The target is an Immunity protein 40 domain-containing protein from Bacteroidota.

Target sequence: MKKEISYFDLIEERGRSMSEINPGSVEKALTFEDALIAIELLKNVNKPIYGGDIVSENDGKLMYAYNLWGSGYHCLNWSCDKEIKETNDEFINRSYETAKKSVVAAKEIANKIFKNCYIVLVL

Starting minibinder: MTLEELNGMSWARVLVRVIHVLKERGEDTDEVREEAYGLSKEEILEHFGVTLEEVENAAQYSV

Backbone model:
Amino acid sequence: MKKEISYFDLIEERGRSMSEINPGSVEKALTFEDALIAIELLKNVNKPIYGGDIVSENDGKLMYAYNLWGSGYHCLNWSCDKEIKETNDEFINRSYETAKKSVVAAKEIANKIFKNCYIVLVL
Amino acid sequence: MTLEELNGMSWARVLVRVIHVLKERGEDTDEVREEAYGLSKEEILEHFGVTLEEVENAAQYSV
């Protein structure tokens, strides 16, 4: 059985460069399916997810979803901060659940409006 | 950190670092994301009074 690839291997091999909209960026945008895989890879190594951007595509060019999808969808990106009353483990687990919910919600909207959906995870 | 480096970061990444800076100062961050919507990355820093140096120093988020 082959060892699983890391999150960083995944984004390097399958990610789409964010330099298209952020010149000089080393960040990568993942498809919906790859974003779900990425969340599991990060969970397996106990790395929290502090937030994410929702990115779409217009005529083959990446654009932030909040600039393309209209004002009705302005708050789709997310952040997830540790709360004072949480243990580190509680926060880390909540960060994965928040990321998964946010990614799924964005994909559902993208499908409804016939747009592509890409995710940038913030670690 | 340079302005070019800031502009190379995704919008949410800038926001997360700003939130970390504000929390380290002991400020309430519950409405920061909502207040930041519609702002460019540079405007976020100006709005919350956060410097490029502070964003750079917040690159490692403590767990």

All structures and binding effects described here are computed predictions, and none has been measured.

## Variant 1: Ala12 to leucine

Leucine in place of Ala12, in the binder's second helix, greatly reduces predicted binding. The alanine lies against target Gly52 and Asp53, and its backbone hydrogen-bonds to that aspartate. With leucine, the binder cannot be placed reliably on the target, probably because this close fit leaves no room for a bulky side chain. The starting design remains the template, the best design so far.

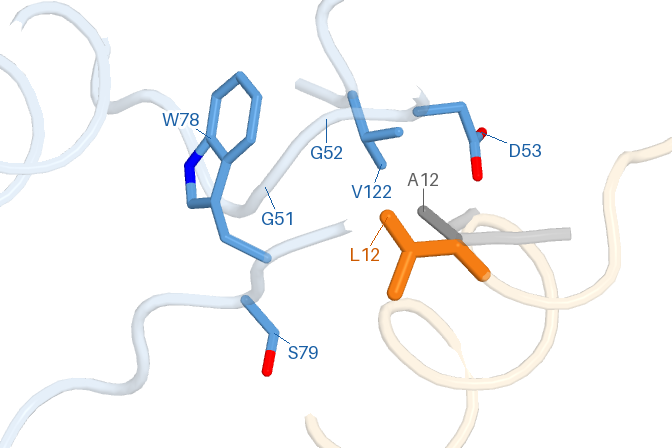
Leucine (orange) in place of binder Ala12 (gray), with target residues in blue, including Gly52 and Asp53. Only one of the repeated predictions is pictured each time, with dashes for its possible hydrogen bonds; the text follows the consensus of the predictions, so the two can differ.

## Variant 2: Val16 to alanine

Alanine in place of Val16, one helical turn further along, scores far below the template. Valine makes hydrophobic contact with target Tyr50 and Val122, whereas the variant yields no dependable complex. Alanine is probably too short to fill the space against these side chains, so valine stays.

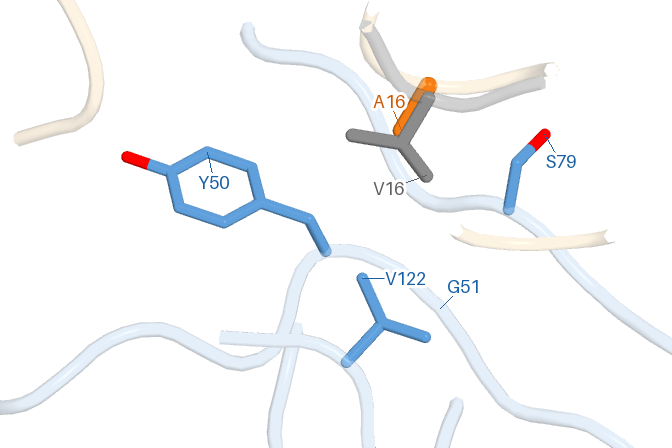
Alanine in place of binder Val16, near target Tyr50 and Val122.

## Variant 3: Val16 to arginine

With arginine in place of Val16, the predicted effect is strongly negative. The fit against target Tyr50 and Val122 again gives way to an uncertain binding mode. A long, charged side chain likely suits this nonpolar patch poorly. Together with the alanine result, this suggests a need for moderate hydrophobic bulk.

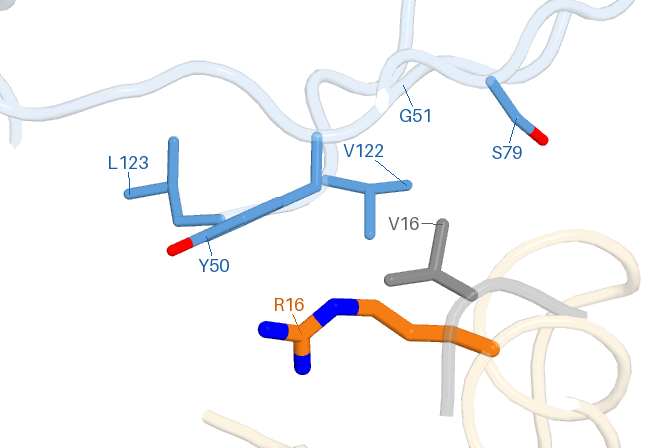
Arginine in place of binder Val16, with target Tyr50, Val122 and Leu123.

## Variant 4: Gly49 to asparagine

Asparagine in place of Gly49, in a binder loop, greatly improves predicted binding. Neither residue has a lasting contact with the target, but the interface shifts elsewhere. Binder Met9 and Gly38 gain backbone hydrogen bonds to target Asn22 and His74, respectively, and binder Trp11 settles against that histidine. Meanwhile, binder Arg13 loses its hydrogen bond to the target's Leu121 backbone, and binder Arg33 loses one to target Asn77.

Asparagine is less flexible than glycine and may steady the loop, though the contacts do not establish the cause. This variant becomes the template.

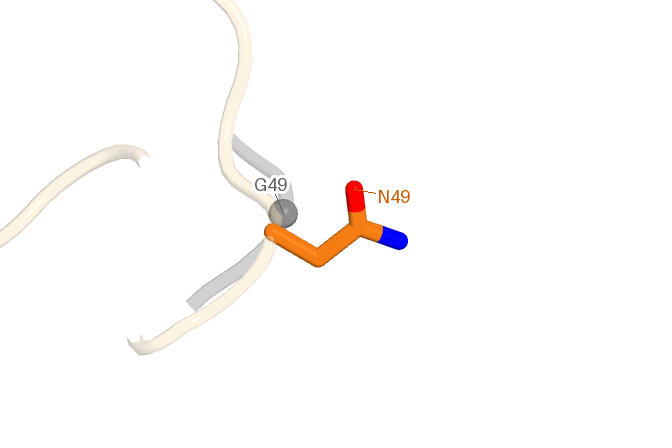
Asparagine in place of binder Gly49, with no target residue near enough to show.

## Variant 5: Ser10 to tyrosine

Tyrosine in place of Ser10, in the loop before the second helix, is expected to hurt binding badly. In the template, serine hydrogen-bonds to target Glu27 through its backbone and to target Asp53 through its hydroxyl. The variant has no trustworthy docked arrangement. Tyrosine also has a hydroxyl, but its large ring probably crowds the site and holds that group too far out. Serine is retained.

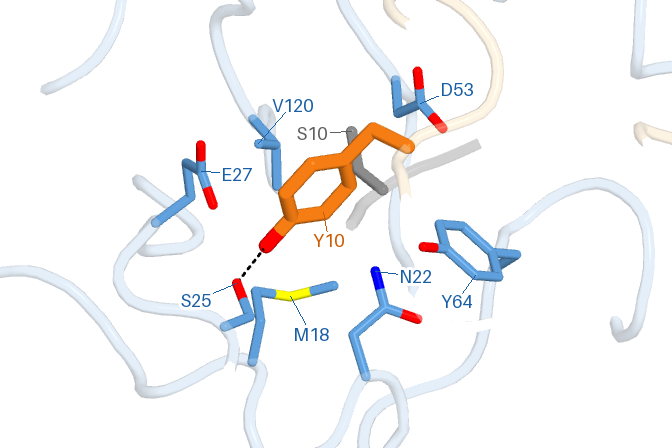
Tyrosine in place of binder Ser10, with target Glu27, Asp53 and Tyr64.

## Variant 6: Leu22 to alanine

Alanine in place of Leu22, in the second helix, scores above the template. This position makes no persistent target contact before or after. In the binder's third helix, however, Thr29 gains a hydrogen bond and Arg33 a salt bridge, both to target Asp81. A smaller side chain may let the helices settle differently and bring these groups within reach. The replacement joins Asn49 in the template.

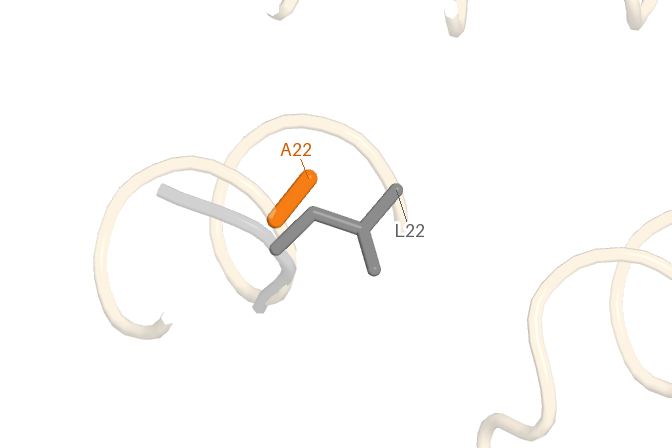
Alanine in place of binder Leu22, with no target residue close enough to draw.

## Variant 7: Ser10 to proline

With proline in place of Ser10, predicted binding is sharply reduced. In the current template, the serine hydroxyl bonds to target Glu27 and Asp53, while its backbone also bonds to that glutamate. No reliable complex emerges with proline, which has neither a hydroxyl nor a backbone NH to donate. As with tyrosine, the likely lesson is that these acidic groups need a small hydrogen-bond donor.

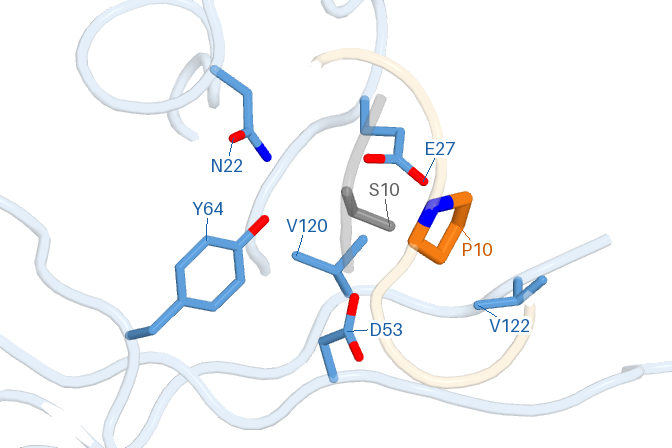
Proline in place of binder Ser10, near target Glu27 and Asp53.

## Variant 8: Arg33 to histidine

Histidine in place of Arg33, in the third helix, has a negative predicted effect. Arginine hydrogen-bonds to target Ser79 and forms a salt bridge with target Asp81. Histidine instead rests against target Trp78 and bonds to the backbone of target Asn77, while binder Tyr37 loses its own bond to that backbone. The shorter, mostly neutral ring apparently cannot make up for the lost interactions, and arginine stays.

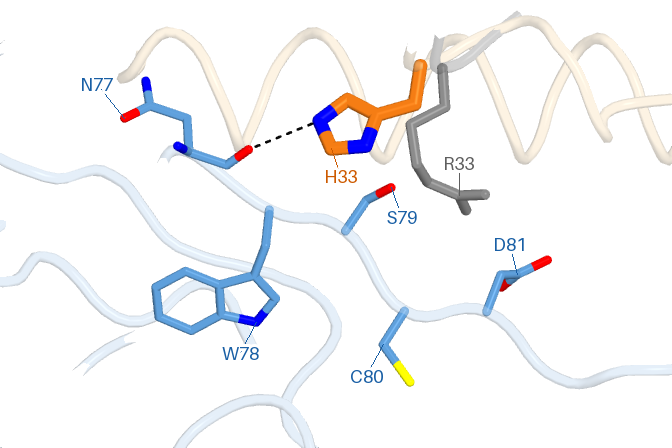
Histidine in place of binder Arg33, beside target Asn77 through Asp81.

## Variant 9: Glu4 to arginine

Arginine in place of Glu4, in the first helix, leaves predicted binding essentially unchanged. Glutamate only grazes target Pro23, and arginine finds no regular partner. The position seems too peripheral for this charge reversal to matter, and the replacement is not carried forward.

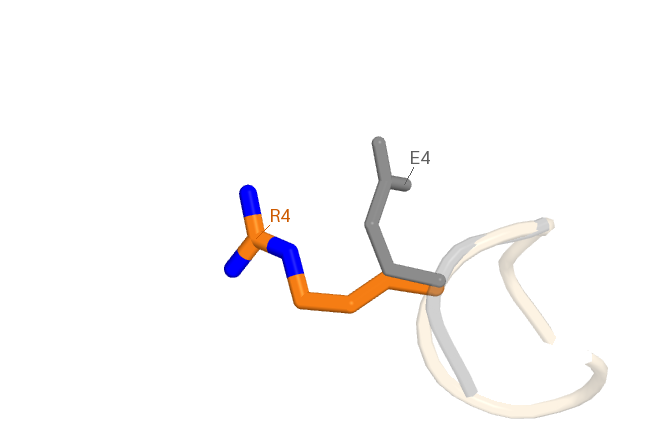
Arginine in place of binder Glu4, with no target residue near enough to appear.

## Variant 10: Met9 to phenylalanine

Phenylalanine in place of Met9, in the loop after the first helix, scores about level with the template. The backbone hydrogen bond to target Asn22 survives, although binder Arg13 no longer lies against target Glu27. Because this position binds through its main chain, it can plausibly accept another large side chain. The template keeps methionine.

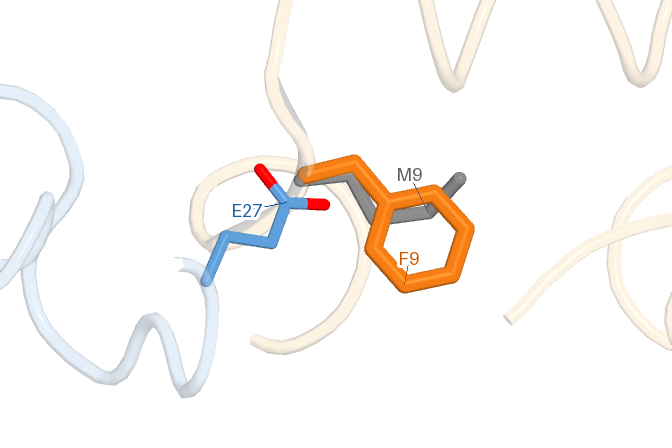
Phenylalanine in place of binder Met9, with target Glu27.

## Variant 11: Tyr37 to phenylalanine

With phenylalanine in place of Tyr37, in the loop after the third helix, the predicted effect is neutral. Both rings sit against target His74 and Cys75, but removing the hydroxyl removes a hydrogen bond to the target's Asn77 backbone. The ring therefore seems to matter more than that bond. Tyrosine remains in the template.

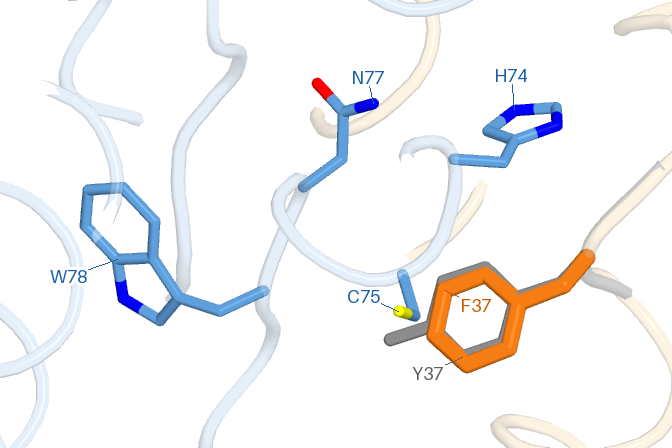
Phenylalanine in place of binder Tyr37, with target His74, Cys75 and Asn77.

## Variant 12: Gly38 to tryptophan

Tryptophan in place of Gly38, in the same loop, reduces predicted binding. The glycine backbone hydrogen-bonds to target His74. Tryptophan makes no sustained target contact, and the backbone of binder Tyr37 bonds to the histidine instead. Glycine, which is retained, may permit a loop shape that a bulky residue adopts less easily.

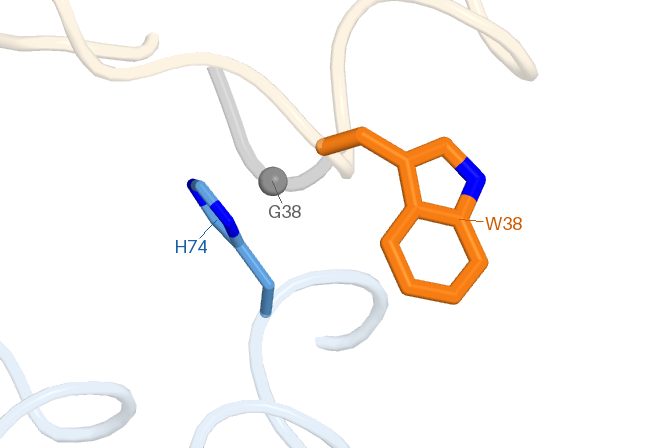
Tryptophan in place of binder Gly38, with target His74.

## Variant 13: Met9 to valine

Valine in place of Met9 scores far below the template. The backbone hydrogen bond to target Asn22 dwindles to a faint contact, and binder Trp11 loses its backbone bond to target Asp53. Unlike methionine and phenylalanine, valine branches right beside the main chain. That may distort the loop and its neighbors, which would explain why the larger phenylalanine is tolerated and valine is not.

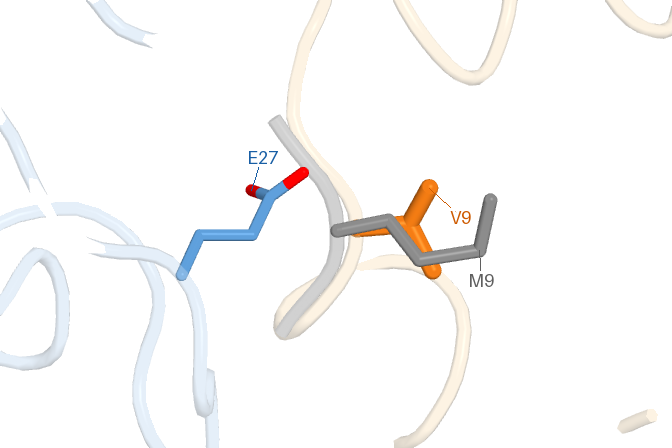
Valine in place of binder Met9, with target Glu27.

## Variant 14: Lys41 to methionine

Methionine in place of Lys41, in the fourth helix, is expected to hurt binding. Lysine hydrogen-bonds to target Asn22, which methionine merely brushes. Both side chains are long and flexible, so the missing amino group is the likely cause. Lysine is kept.

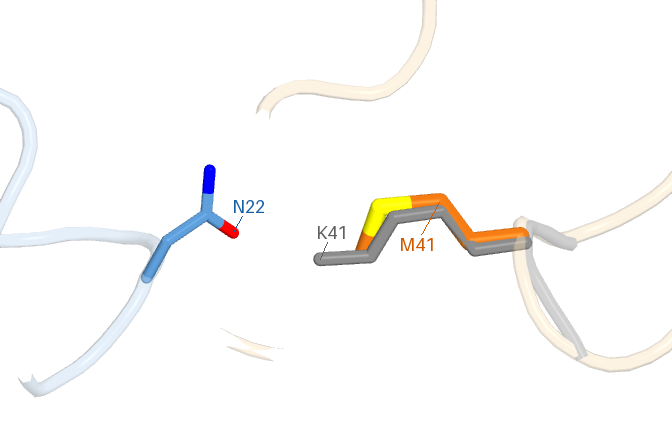
Methionine in place of binder Lys41, near target Asn22.

## Variant 15: Leu39 to asparagine

With asparagine in place of Leu39, in the loop before the fourth helix, predicted binding is about the same. Either residue makes only marginal contact with target His74, which may be why exchanging a nonpolar side chain for a polar one matters little. The template stays as it is.

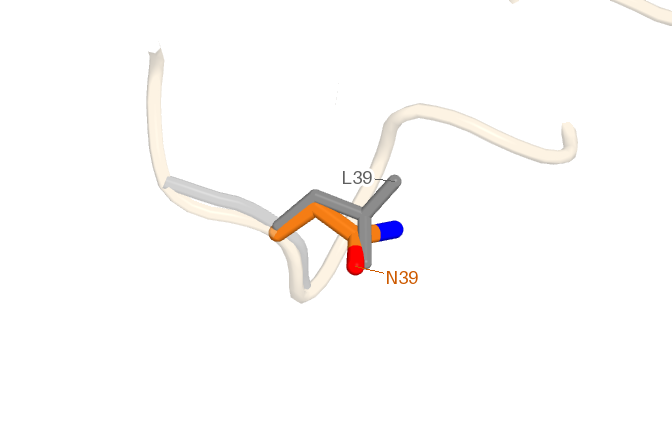
Asparagine in place of binder Leu39, with no target residue close enough to show.

## Variant 16: Asn7 to glutamate

Glutamate in place of Asn7, in the first helix, is expected neither to help nor to hurt. Asparagine skims target Asn22 and Pro23, while glutamate rests more fully against the proline. Proline offers no partner for the new charge, and the extra contact apparently adds little. Asparagine stays.

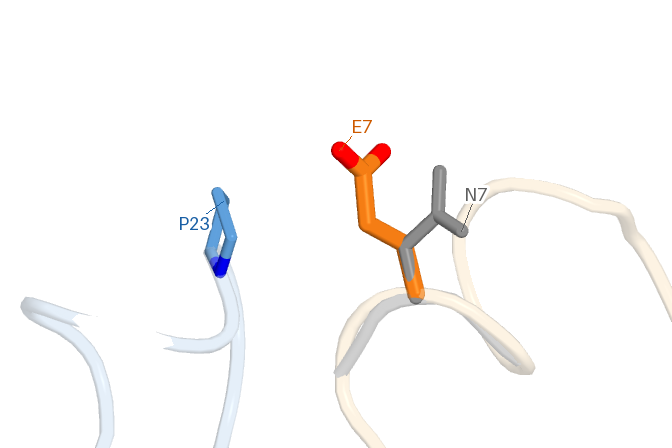
Glutamate in place of binder Asn7, beside target Pro23.

## Variant 17: Arg33 to methionine

Methionine in place of Arg33 scores below the template. The salt bridge to target Asp81 disappears, and the hydrogen bond to target Ser79 becomes a glancing contact. Binder Thr29 also loses its bond to the aspartate. Together with the histidine result, this suggests that the site favors arginine's charge and hydrogen bonding, and that a long side chain alone is insufficient.

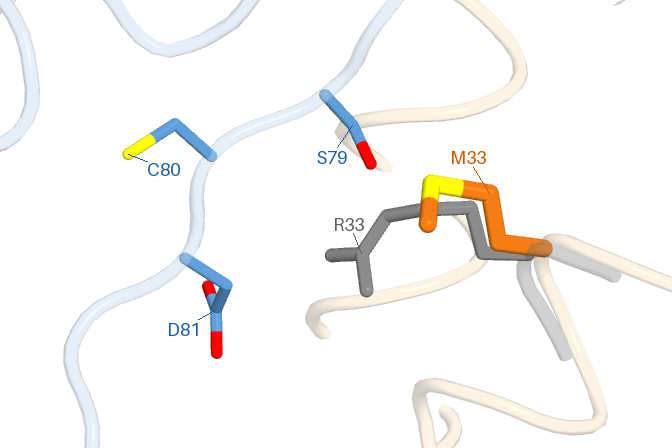
Methionine in place of binder Arg33, with target Ser79, Cys80 and Asp81.

## Variant 18: Ala12 to serine

Serine in place of Ala12 leaves predicted binding roughly unchanged. It preserves alanine's contact with target Gly52 and backbone bond to target Asp53, and adds hydrogen bonds to the glycine's backbone and to the aspartate. Elsewhere, binder Ser10 and Trp11 lose side-chain hydrogen bonds to target Glu27 and His74, respectively, and binder Asp30 comes near the like-charged target Asp81.

These gains and losses may cancel. Serine seems small enough to fit where leucine does not, but the template keeps alanine.

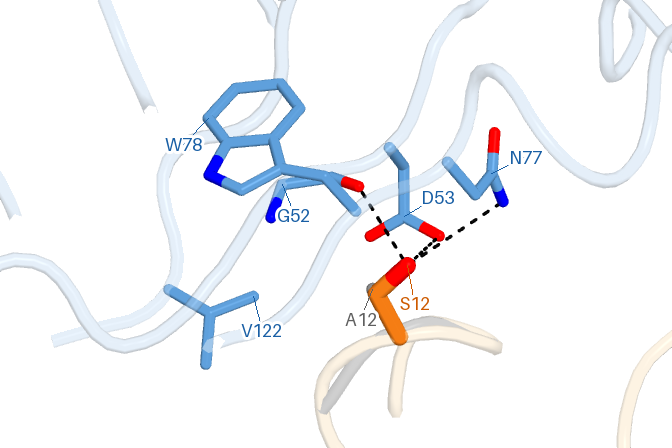
Serine in place of binder Ala12, with target Gly52 and Asp53.

## The final design and what the target favors

The best design is variant 6, with asparagine in place of Gly49 and alanine in place of Leu22. It scores far above the starting design, and its interface is predicted with confidence.

Final sequence: MTLEELNGMSWARVLVRVIHVAKERGEDTDEVREEAYGLSKEEILEHFNVTLEEVENAAQYSV

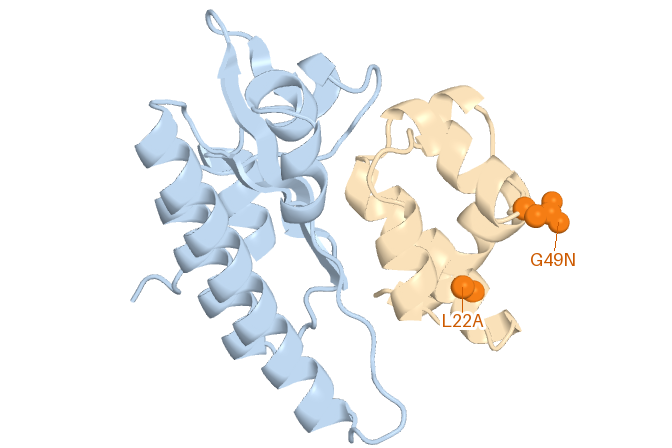
The whole final complex, with the target pale blue, the binder pale orange, and binder Ala22 and Asn49 as orange spheres.

The predictions favor a close fit around binder positions 9 to 16. Position 10 suits a small hydrogen-bond donor facing target Glu27 and Asp53, position 12 a small residue against target Gly52, and position 16 a valine-sized hydrophobe against target Tyr50 and Val122. Binder Trp11 lies against target Tyr64, Tyr66, His74 and Asn77, and binder Arg13 pairs with target Glu27, although no variant tests either position.

Around this core, the predictions favor binder Arg33 for target Ser79 and Asp81, an aromatic ring at binder position 37 and glycine at 38 for target His74, and binder Lys41 for target Asn22. They also favor keeping binder Ala22 and Asn49, which appear to act indirectly. On the binder, they argue against branching next to the backbone at position 9, proline at 10, bulk at 10, 12 or 38, a much smaller or long charged residue at 16, and giving up the positively charged hydrogen-bond donors at 33 and 41.